Scientist: This site poses a mixed chemical problem. Leucines, isoleucines, a phenylalanine and two tryptophans offer greasy surface, but lysines and arginines sit among them, and a glycine-containing loop exposes polar backbone. How does a small binder cover the grease without wasting the charge? The target is a cyclophilin-like domain-containing protein from Alicyclobacillus, and the binder is a 65-residue, three-helix minibinder.
Target: MPRTIELGEDALTIRLSGLTSIAAFKRKIVIPYKFIANVDTAAPNLQSLIRLGGTSIGDIQDGHFWHGEDWYFLSYEHPDKVISLTLNDYYIGDRLYKVIVVGVDSHQDMKAMIEAKLDHH
Starting binder: MDEEDEEELERLLRRLARYFDVDPDFAEEVFRATGDSRTLREAFLAAFRAQVEALEAFERRRRRQ

This is the structural model for those sequences.
């Protein structure tokens, strides 16, 4: 699987592999649940707001994007088959990431599982 | 496989790796994945050039604030 989400006790881990990790320039993202404000199953419409800096081929989005002072991480082929995480105060280095969007299999089931974790924090 | 393109790809990857603090062996993985495919190499070169330009623009904006 090119993208997986692993649900730990205190944090969610996103792993990317193969050409996906190369195109996105990232192999692993660890997000403590306390930084997650919302989970959704469709990518938000960010194209009107984001300066392109990642890899974009057709509907494929992979990489780090920014608008103003905020960063976004996108890695998907189908914008309606994703997990979209809205974040609070989540930094990687000195960059504030507002939204992370990852294409996954069984995205509706994954949303429910993530929401269960958020309810127990 | 053009030596200039390979040197540019390596330079871009080192710049991106430094900025995003990614694994040292990641550059090797990128070179391996592009292999002998000119089309794939050209696509990654274009994408990584754009990414570096965007990152440098972001850094310049932040320094002014």
């Amino acid at each position: 699987m090119p993208r997986t989400i692993e649900l730990g006790e205190d944090a969610l881990t996103i792993r990317l592999s193969g050409l996906t990790s190369i195109a996105a320039f990232k192999r692993k993202i660890v997000i403590p649940y306390k930084f997650i404000a919302n989970v959704d199953t469709a990518a938000p419409n960010l194209q009107s707001l984001i300066r392109l800096g990642g890899t974009s081929i057709g509907d494929i989005q992979d990489g780090h994007f920014w608008h103003g002072e905020d960063w976004y991480f996108l890695s998907y082929e189908h914008p309606d088959k994703v997990i979209s995480l809205t974040l609070n105060d989540y930094y990687i280095g000195d960059r504030l990431y507002k939204v992370i969007v990852v294409g996954v299999d069984s995205h509706q089931d994954m949303k429910a599982m993530i929401e269960a974790k958020l309810d127990h924090h | 496989m053009d030596e200039e393109d390979e040197e540019e790809l390596e330079r871009l990857l080192r710049r991106l790796a430094r900025y995003f603090d990614v694994d040292p062996d990641f550059a090797e993985e990128v070179f391996r994945a592009t292999g002998d495919s000119r089309t794939l190499r050209e696509a990654f070169l274009a994408a990584f050039r754009a990414q570096v330009e965007a990152l440098e623009a972001f850094e310049r904006r932040r320094r002014r604030q």

Colleague: One caution applies throughout: the structures are computed, and each effect I report rests on an interface score from a structure prediction model, not on a measurement.

Scientist: Round one is D23Y, in the binder's loop between helices 1 and 2. What does Asp23 touch beforehand?

Colleague: Nothing we can name, because the starting binder has no reliable placement on the target. The replacement scores below the incumbent, so Asp23 stays. Tyr23 has no dependable contacts either, so the contacts can't explain the drop.

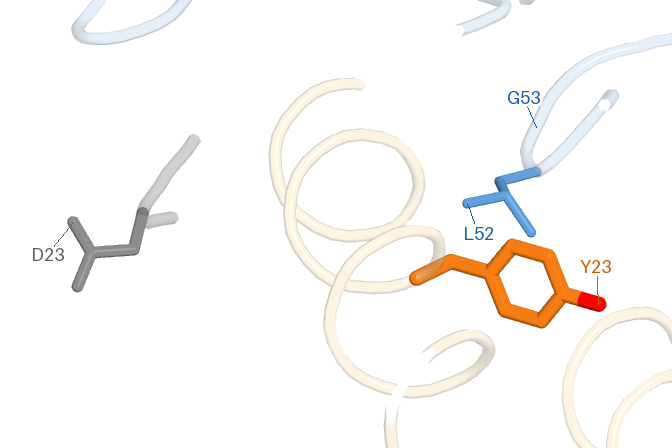
Close-up of D23Y near the target's Leu52 and Gly53, with the old side chain gray, the new one orange and the target's residues blue; the old binder is laid onto the new pose. Here and below, any dashes link polar atoms that lie close in one sampled model; the discussion ignores those that don't recur across predictions.

Scientist: Next is R62Y, near the end of the binder's helix 3. Arg62 has no trustworthy contact to lose. Does an aromatic ring help?

Colleague: It scores level with the incumbent, which keeps Arg62. Tyr62 isn't placed with any confidence, so this says little about the position.

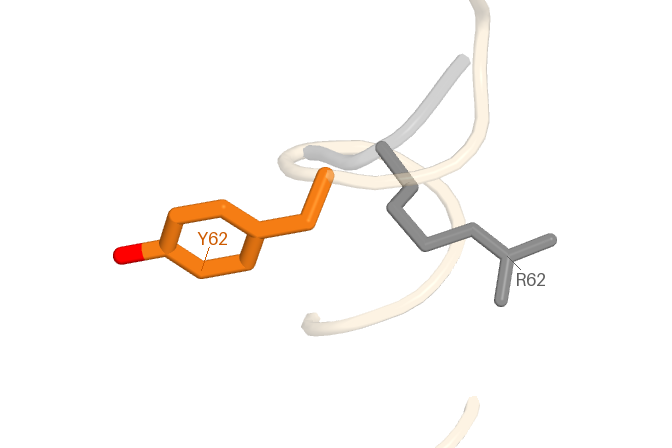
Close-up of R62Y, with the old binder laid onto the new pose and no target residue near enough to be drawn.

Scientist: Then D23P and D25S together, at the loop and the start of helix 2. Both aspartates still lack a defined partner. What happens?

Colleague: No real change, and the incumbent stands. The pose remains uncertain, so neither replacement can be judged separately.

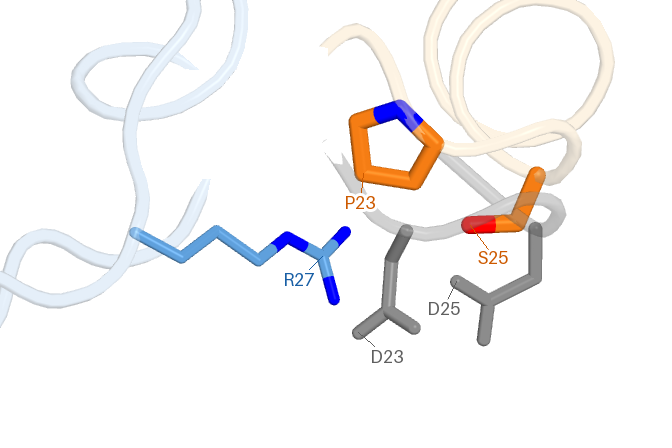
Close-up of D23P and D25S, with the target's Arg27.

Scientist: The following round combines L13V in helix 1 with E29K and A33L in helix 2. Again, the old contacts are unknown. Does the set matter?

Colleague: Its score matches the incumbent's, so none of the three is kept. The binder still has no settled position, and the contacts offer no explanation.

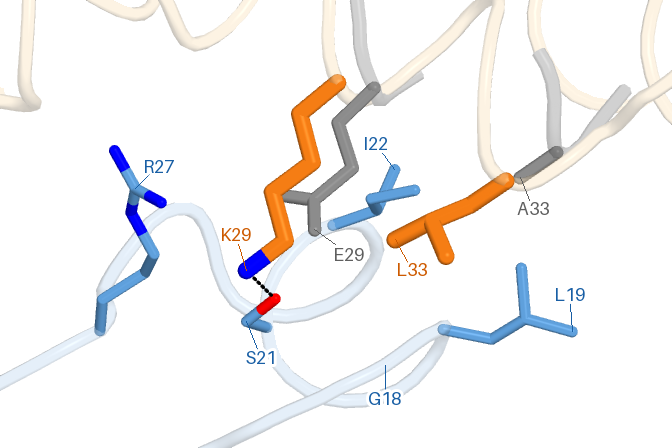
Close-up of E29K and A33L, with the target's Gly18, Leu19, Ser21, Ile22 and Arg27.

Scientist: Now Q51S, midway along helix 3. Gln51 has no reliable contact. What does a shorter polar side chain do?

Colleague: It scores above the incumbent, and Ser51 is carried forward. The pose is now defined: Ser51 rests against the target's Phe25 and hydrogen-bonds to the backbone of Gly54. Its small size may allow a close approach there.

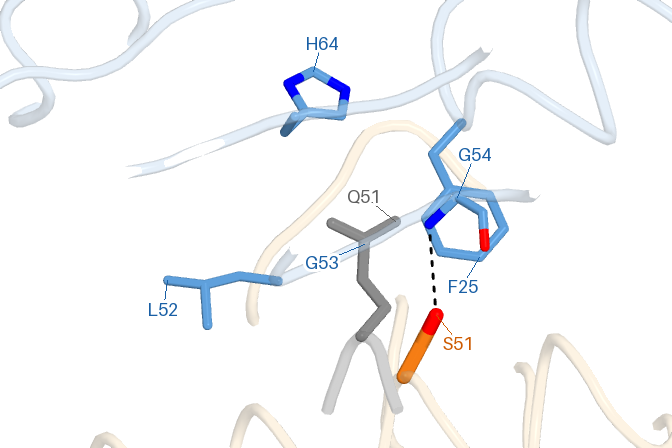
Close-up of Q51S, with the target's Phe25, Leu52, Gly53, Gly54 and His64.

Scientist: With contacts to read, take F44M and L55A, both in helix 3. Phe44 covers the target's Leu19, Ile22 and Ala23, while Leu55 packs against Leu52. Can they shrink?

Colleague: The pair is predicted to diminish binding, so Phe44 and Leu55 remain. The defined pose disappears. Lost greasy surface is a likely reason, but the round can't divide the blame.

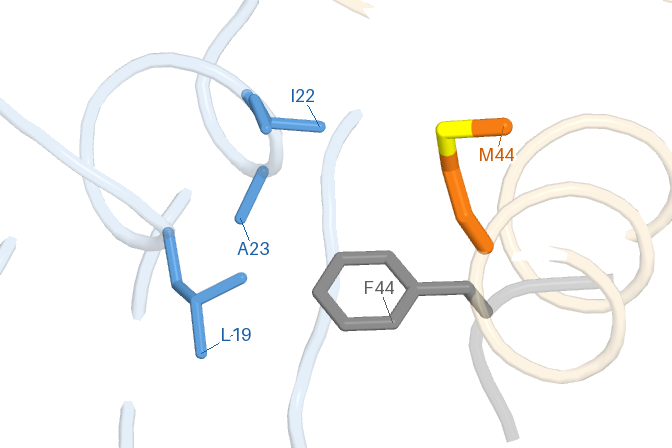
Close-up of F44M, with the target's Leu19, Ile22 and Ala23.

Scientist: L16V is a gentler trim, in helix 1, where Leu16 lies against the target's Phe25. Is the missing carbon noticed?

Colleague: Hardly: the two score alike, and the incumbent keeps Leu16. Val16 still meets Phe25, so either greasy side chain seems sufficient.

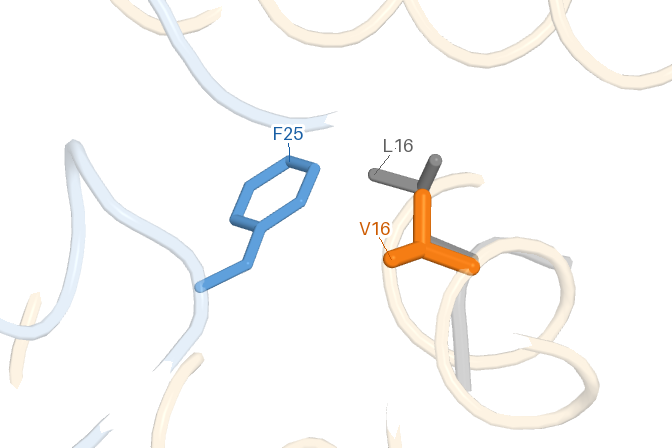
Close-up of L16V, with the target's Phe25.

Scientist: Next come D21W, A33W and S51T together. In the loop, Asp21 forms a salt bridge with the target's Lys26 and hydrogen-bonds to Arg27's backbone. Ala33 touches Leu19, and Ser51 keeps its Phe25 and Gly54 contacts. What does the trio do?

Colleague: It scores below the incumbent, and all three are dropped. No dependable contacts remain. Losing the acid beside Lys26 may contribute, but two bulky tryptophans and a threonine arrive at once, so the cause stays open.

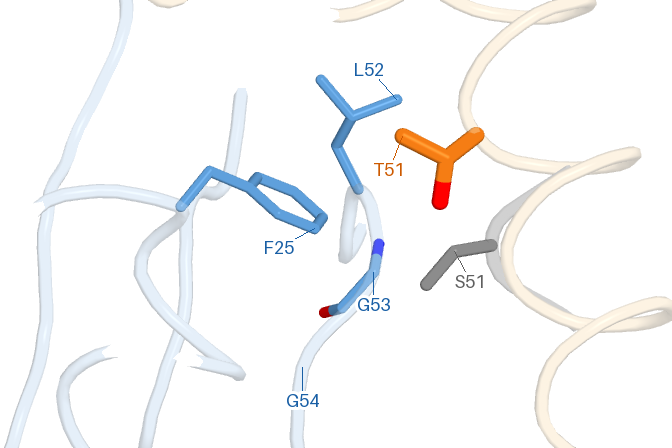
Close-up of S51T, with the target's Phe25, Leu52, Gly53 and Gly54.

Scientist: S51N tests that helix 3 position alone. Ser51 touches Phe25 and hydrogen-bonds to Gly54's backbone. Would a larger polar group do more?

Colleague: It comes out even, so Ser51 stays. Asn51 keeps both interactions and adds packing on the target's Gly53 and Gly54, while the binder's Phe44 loses its contact with Leu19. Those changes may offset each other.

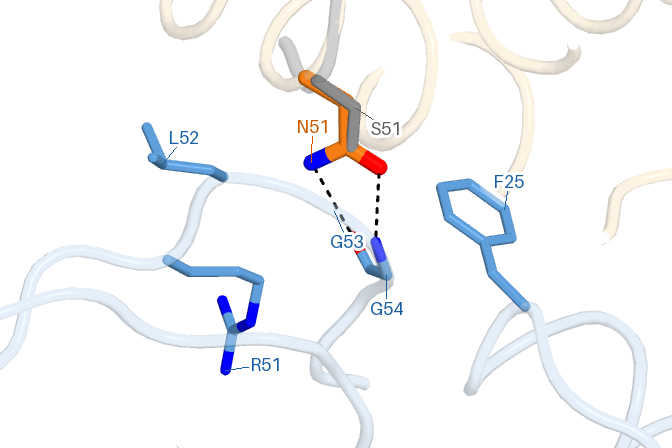
Close-up of S51N, with the target's Phe25, Arg51, Leu52, Gly53 and Gly54.

Scientist: A33E puts a charge in helix 2, where Ala33 sits against the target's Leu19. Is that tolerated?

Colleague: Yes, with no meaningful shift in score; the incumbent retains Ala33. Glu33 still packs on Leu19, so this spot apparently accepts a polar side chain.

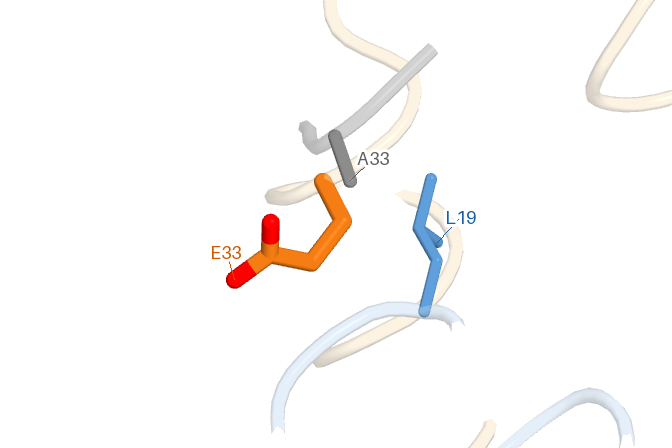
Close-up of A33E, with the target's Leu19.

Scientist: F20K is in the loop. Phe20 touches the target's Phe25, Leu52, Gly53, His64, Trp71 and Arg95. What if lysine takes its place?

Colleague: The replacement is predicted to diminish binding, so Phe20 stays. The confident pose is lost. Lysine gives up the aromatic ring and brings positive charge near Arg95, a plausible double penalty.

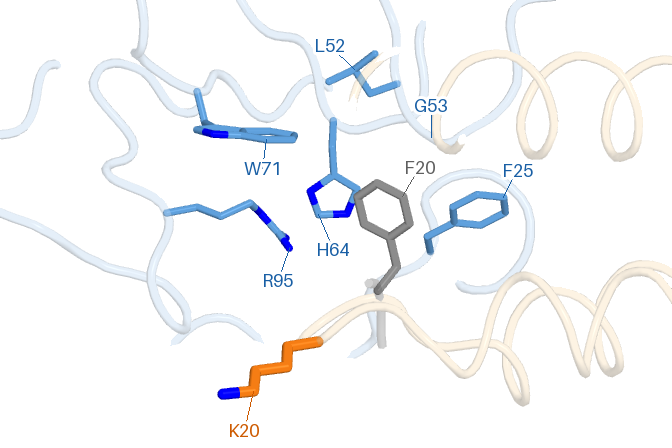
Close-up of F20K, laid onto the earlier design's pose, with the target's Phe25, Leu52, Gly53, His64, Trp71 and Arg95.

Scientist: L16V and A33E now go in together. Leu16 packs on the target's Phe25, and Ala33 on Leu19. Do they add up to anything?

Colleague: Not in the score, which is unchanged, so neither is adopted. Val16 keeps Phe25, and Glu33 touches Gly18 as well as Leu19. Elsewhere, the binder's Asp21 loses packing on Lys26 and Phe58 loses Trp71, which may cancel any gain.

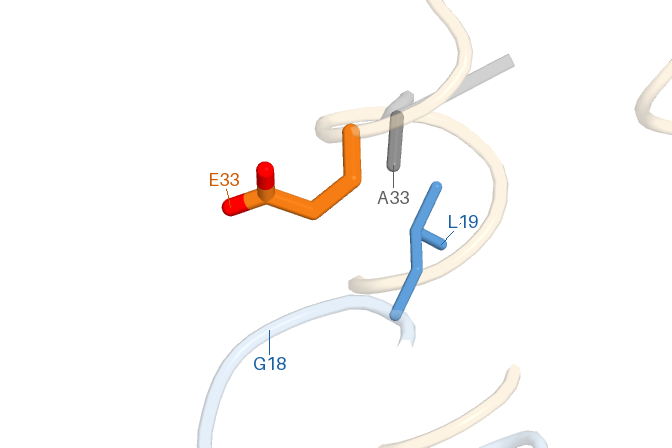
Close-up of A33E, with the target's Gly18 and Leu19.

Scientist: A33E returns, this time with F26Y, also in helix 2. Phe26 packs on the target's Ile22 and Arg27, and Ala33 on Leu19. What does the added hydroxyl do?

Colleague: The pair scores above the incumbent, so Tyr26 and Glu33 both go forward. Tyr26 keeps the old packing and gains a hydrogen bond to Arg27; Glu33 still meets Leu19. Since A33E alone was neutral, the hydroxyl is the likelier source, though F26Y isn't tested by itself.

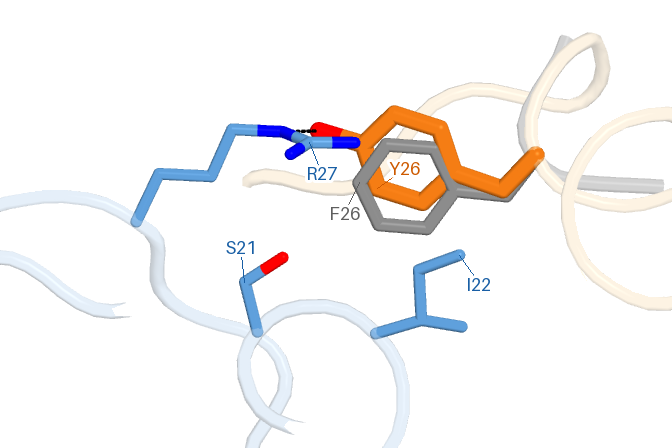
Close-up of F26Y, with the target's Ser21, Ile22 and Arg27.

Scientist: D21E lengthens the loop acid by one carbon. In this incumbent, Asp21 only grazes the target's Phe25 and Lys26. Does reach matter?

Colleague: It is predicted to boost binding, and Glu21 joins the incumbent. Glu21 now packs on Lys26, and the binder's Asp23 gains a salt bridge with Arg27, although Ser51 loses its packing on Phe25. The longer acid probably meets the basic patch better.

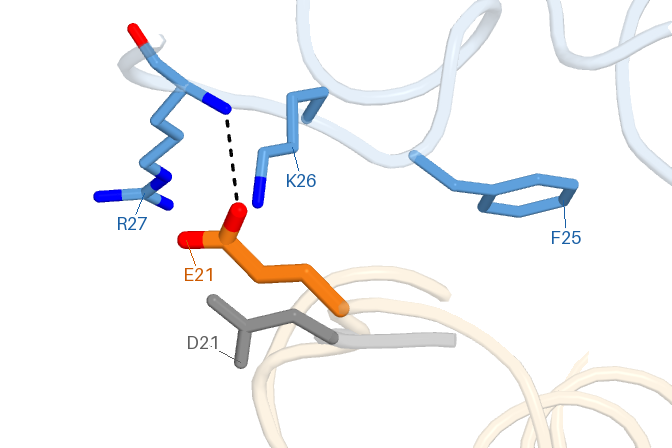
Close-up of D21E, with the target's Phe25, Lys26 and Arg27.

Scientist: F58E moves to helix 3, where Phe58 covers the target's Leu52, Trp66 and Trp71. Could an acid work there?

Colleague: It scores far below the incumbent, so Phe58 stays. The defined interface vanishes. A charged group is probably a poor substitute for an aromatic ring against such greasy neighbors.

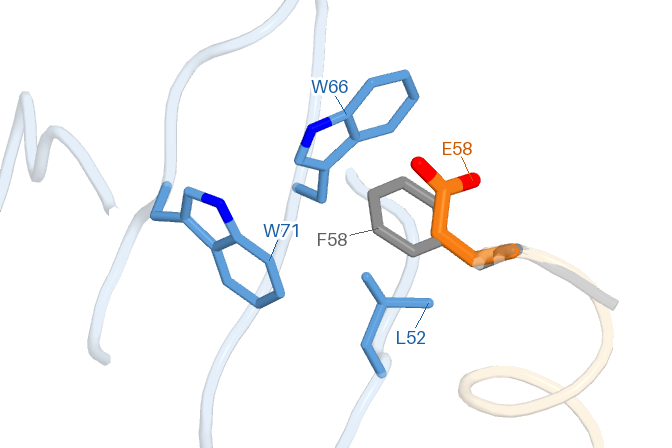
Close-up of F58E, laid onto the earlier design's pose, with the target's Leu52, Trp66 and Trp71.

Scientist: Then Y26F, S51Q and F58L together. Tyr26 packs on the target's Ile22 and hydrogen-bonds to Arg27, Ser51 hydrogen-bonds to Gly54's backbone, and Phe58 covers Leu52 and both tryptophans. How does the trio fare?

Colleague: A large drop, and none is kept. No reliable contacts survive. Two polar interactions and an aromatic ring are all put at risk together, so the loss can't be assigned to one position.

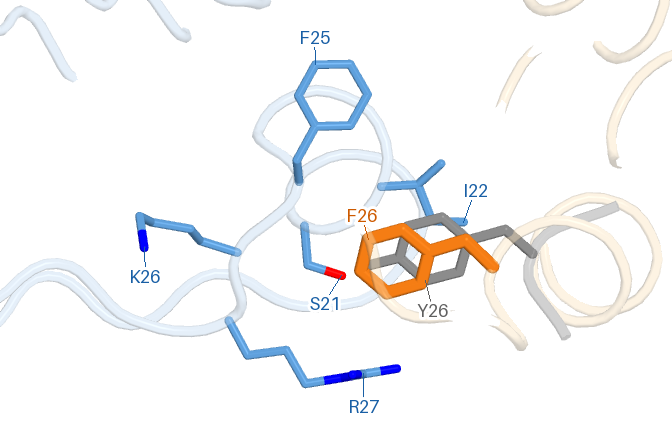
Close-up of Y26F, with the target's Ser21, Ile22, Phe25, Lys26 and Arg27.

Scientist: A47Q and F58I are both in helix 3. Ala47 sits against the target's Thr55, and Phe58 still covers Leu52, Trp66 and Trp71. Will a branched greasy side chain serve at 58?

Colleague: This pair, too, falls far below the incumbent, which keeps Ala47 and Phe58. The pose is no longer dependable. Isoleucine lacks Phe58's ring, but the bulkier Gln47 could also be responsible.

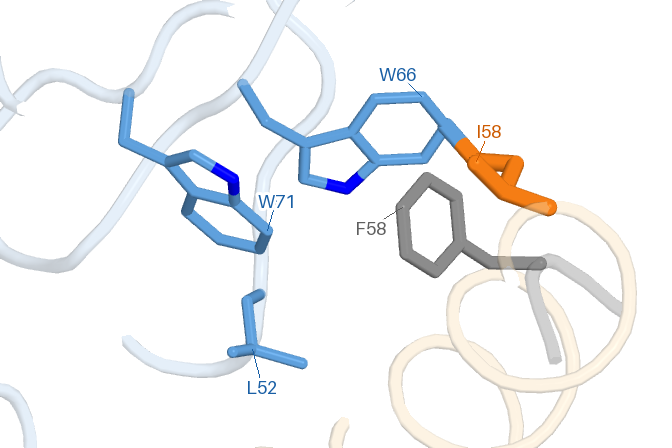
Close-up of F58I, with the target's Leu52, Trp66 and Trp71.

Scientist: Now F20Y, L55I and R64A. Phe20 packs on the target's Phe25, Leu52, Gly53, His64, Trp71 and Arg95; Leu55 packs on Leu52; Arg64, near the end of helix 3, has no steady contact. What do they do together?

Colleague: They score far above the incumbent, and all three are carried forward. Tyr20 still packs on Phe25, Gly53 and His64, and now hydrogen-bonds to the backbone of Leu52 and Gly53. Ile55 makes only light contact, and Ala64 none that lasts. Elsewhere, Glu21 gains a backbone-to-backbone hydrogen bond with Phe25, and Ser51 packs on Phe25 and Gly53, while Asp23 loses its Arg27 salt bridge. Tyrosine's mix of ring and hydroxyl may help, but the round doesn't isolate it.

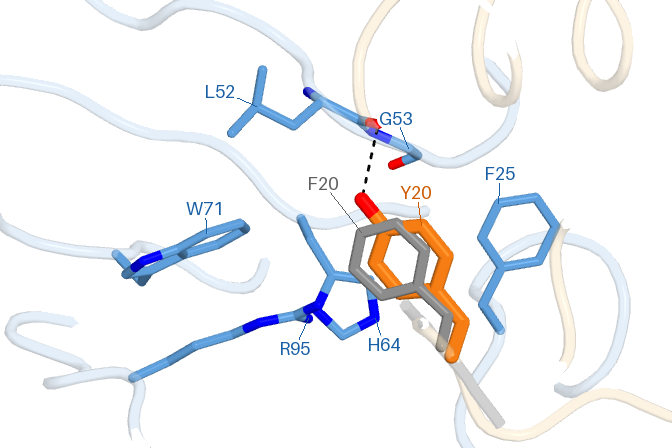
Close-up of F20Y, with the target's Phe25, Leu52, Gly53, His64, Trp71 and Arg95.

Scientist: So which design ends up best?

Colleague: That last combination, which scores far above the starting binder and has a confident predicted interface.
Best design: MDEEDEEELERLLRRLARYYEVDPDYAEEVFRETGDSRTLREAFLAAFRASVEAIEAFERRRRAQ

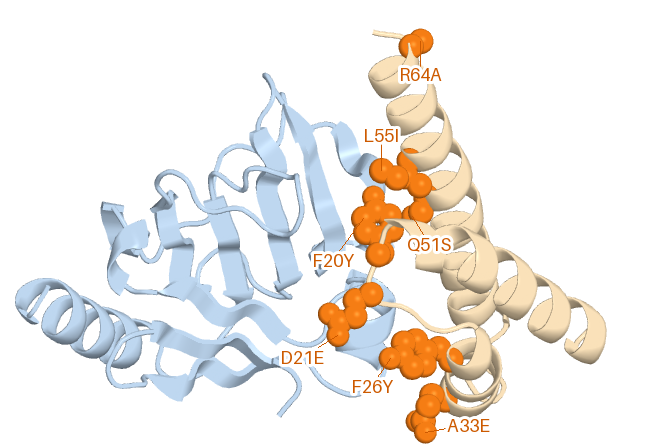
The whole final complex, with the target pale blue, the binder pale orange and the side chains that differ from the start shown as orange spheres.

Scientist: What does this target want from a binder, then?

Colleague: The predictions favor aromatic cover first. Keep Phe58 over the target's Leu52, Trp66 and Trp71: glutamate alone fails badly there, and leucine and isoleucine each appear in failed combinations. Position 20 also wants a ring. Lysine does poorly, while tyrosine belongs to the strongest combination. Phe44 covers Leu19 and Ala23 and is worth keeping, though its only test was shared.

Scientist: And the polar positions?

Colleague: An acid at 21 suits Lys26 and Arg27, with glutamate favored over aspartate. Tyr26 combines packing on Ile22 with a hydrogen bond to Arg27. At 51, a small polar side chain is favored beside Phe25 and Gly54: serine improves on glutamine, and asparagine equals serine. Arg62 pairs with the target's Asp94 in the final model, but its only replacement came before there was a pose to trust.

Scientist: Where is there freedom, and what should be avoided?

Colleague: Position 16 accepts leucine or valine against Phe25, and 33 accepts alanine or glutamate near Leu19. Avoid putting charge in the aromatic pockets, and be wary of trimming Phe44 and Leu55 together or enlarging Ala47, since those warnings come from combined replacements. Whether any of these designs truly binds remains unknown.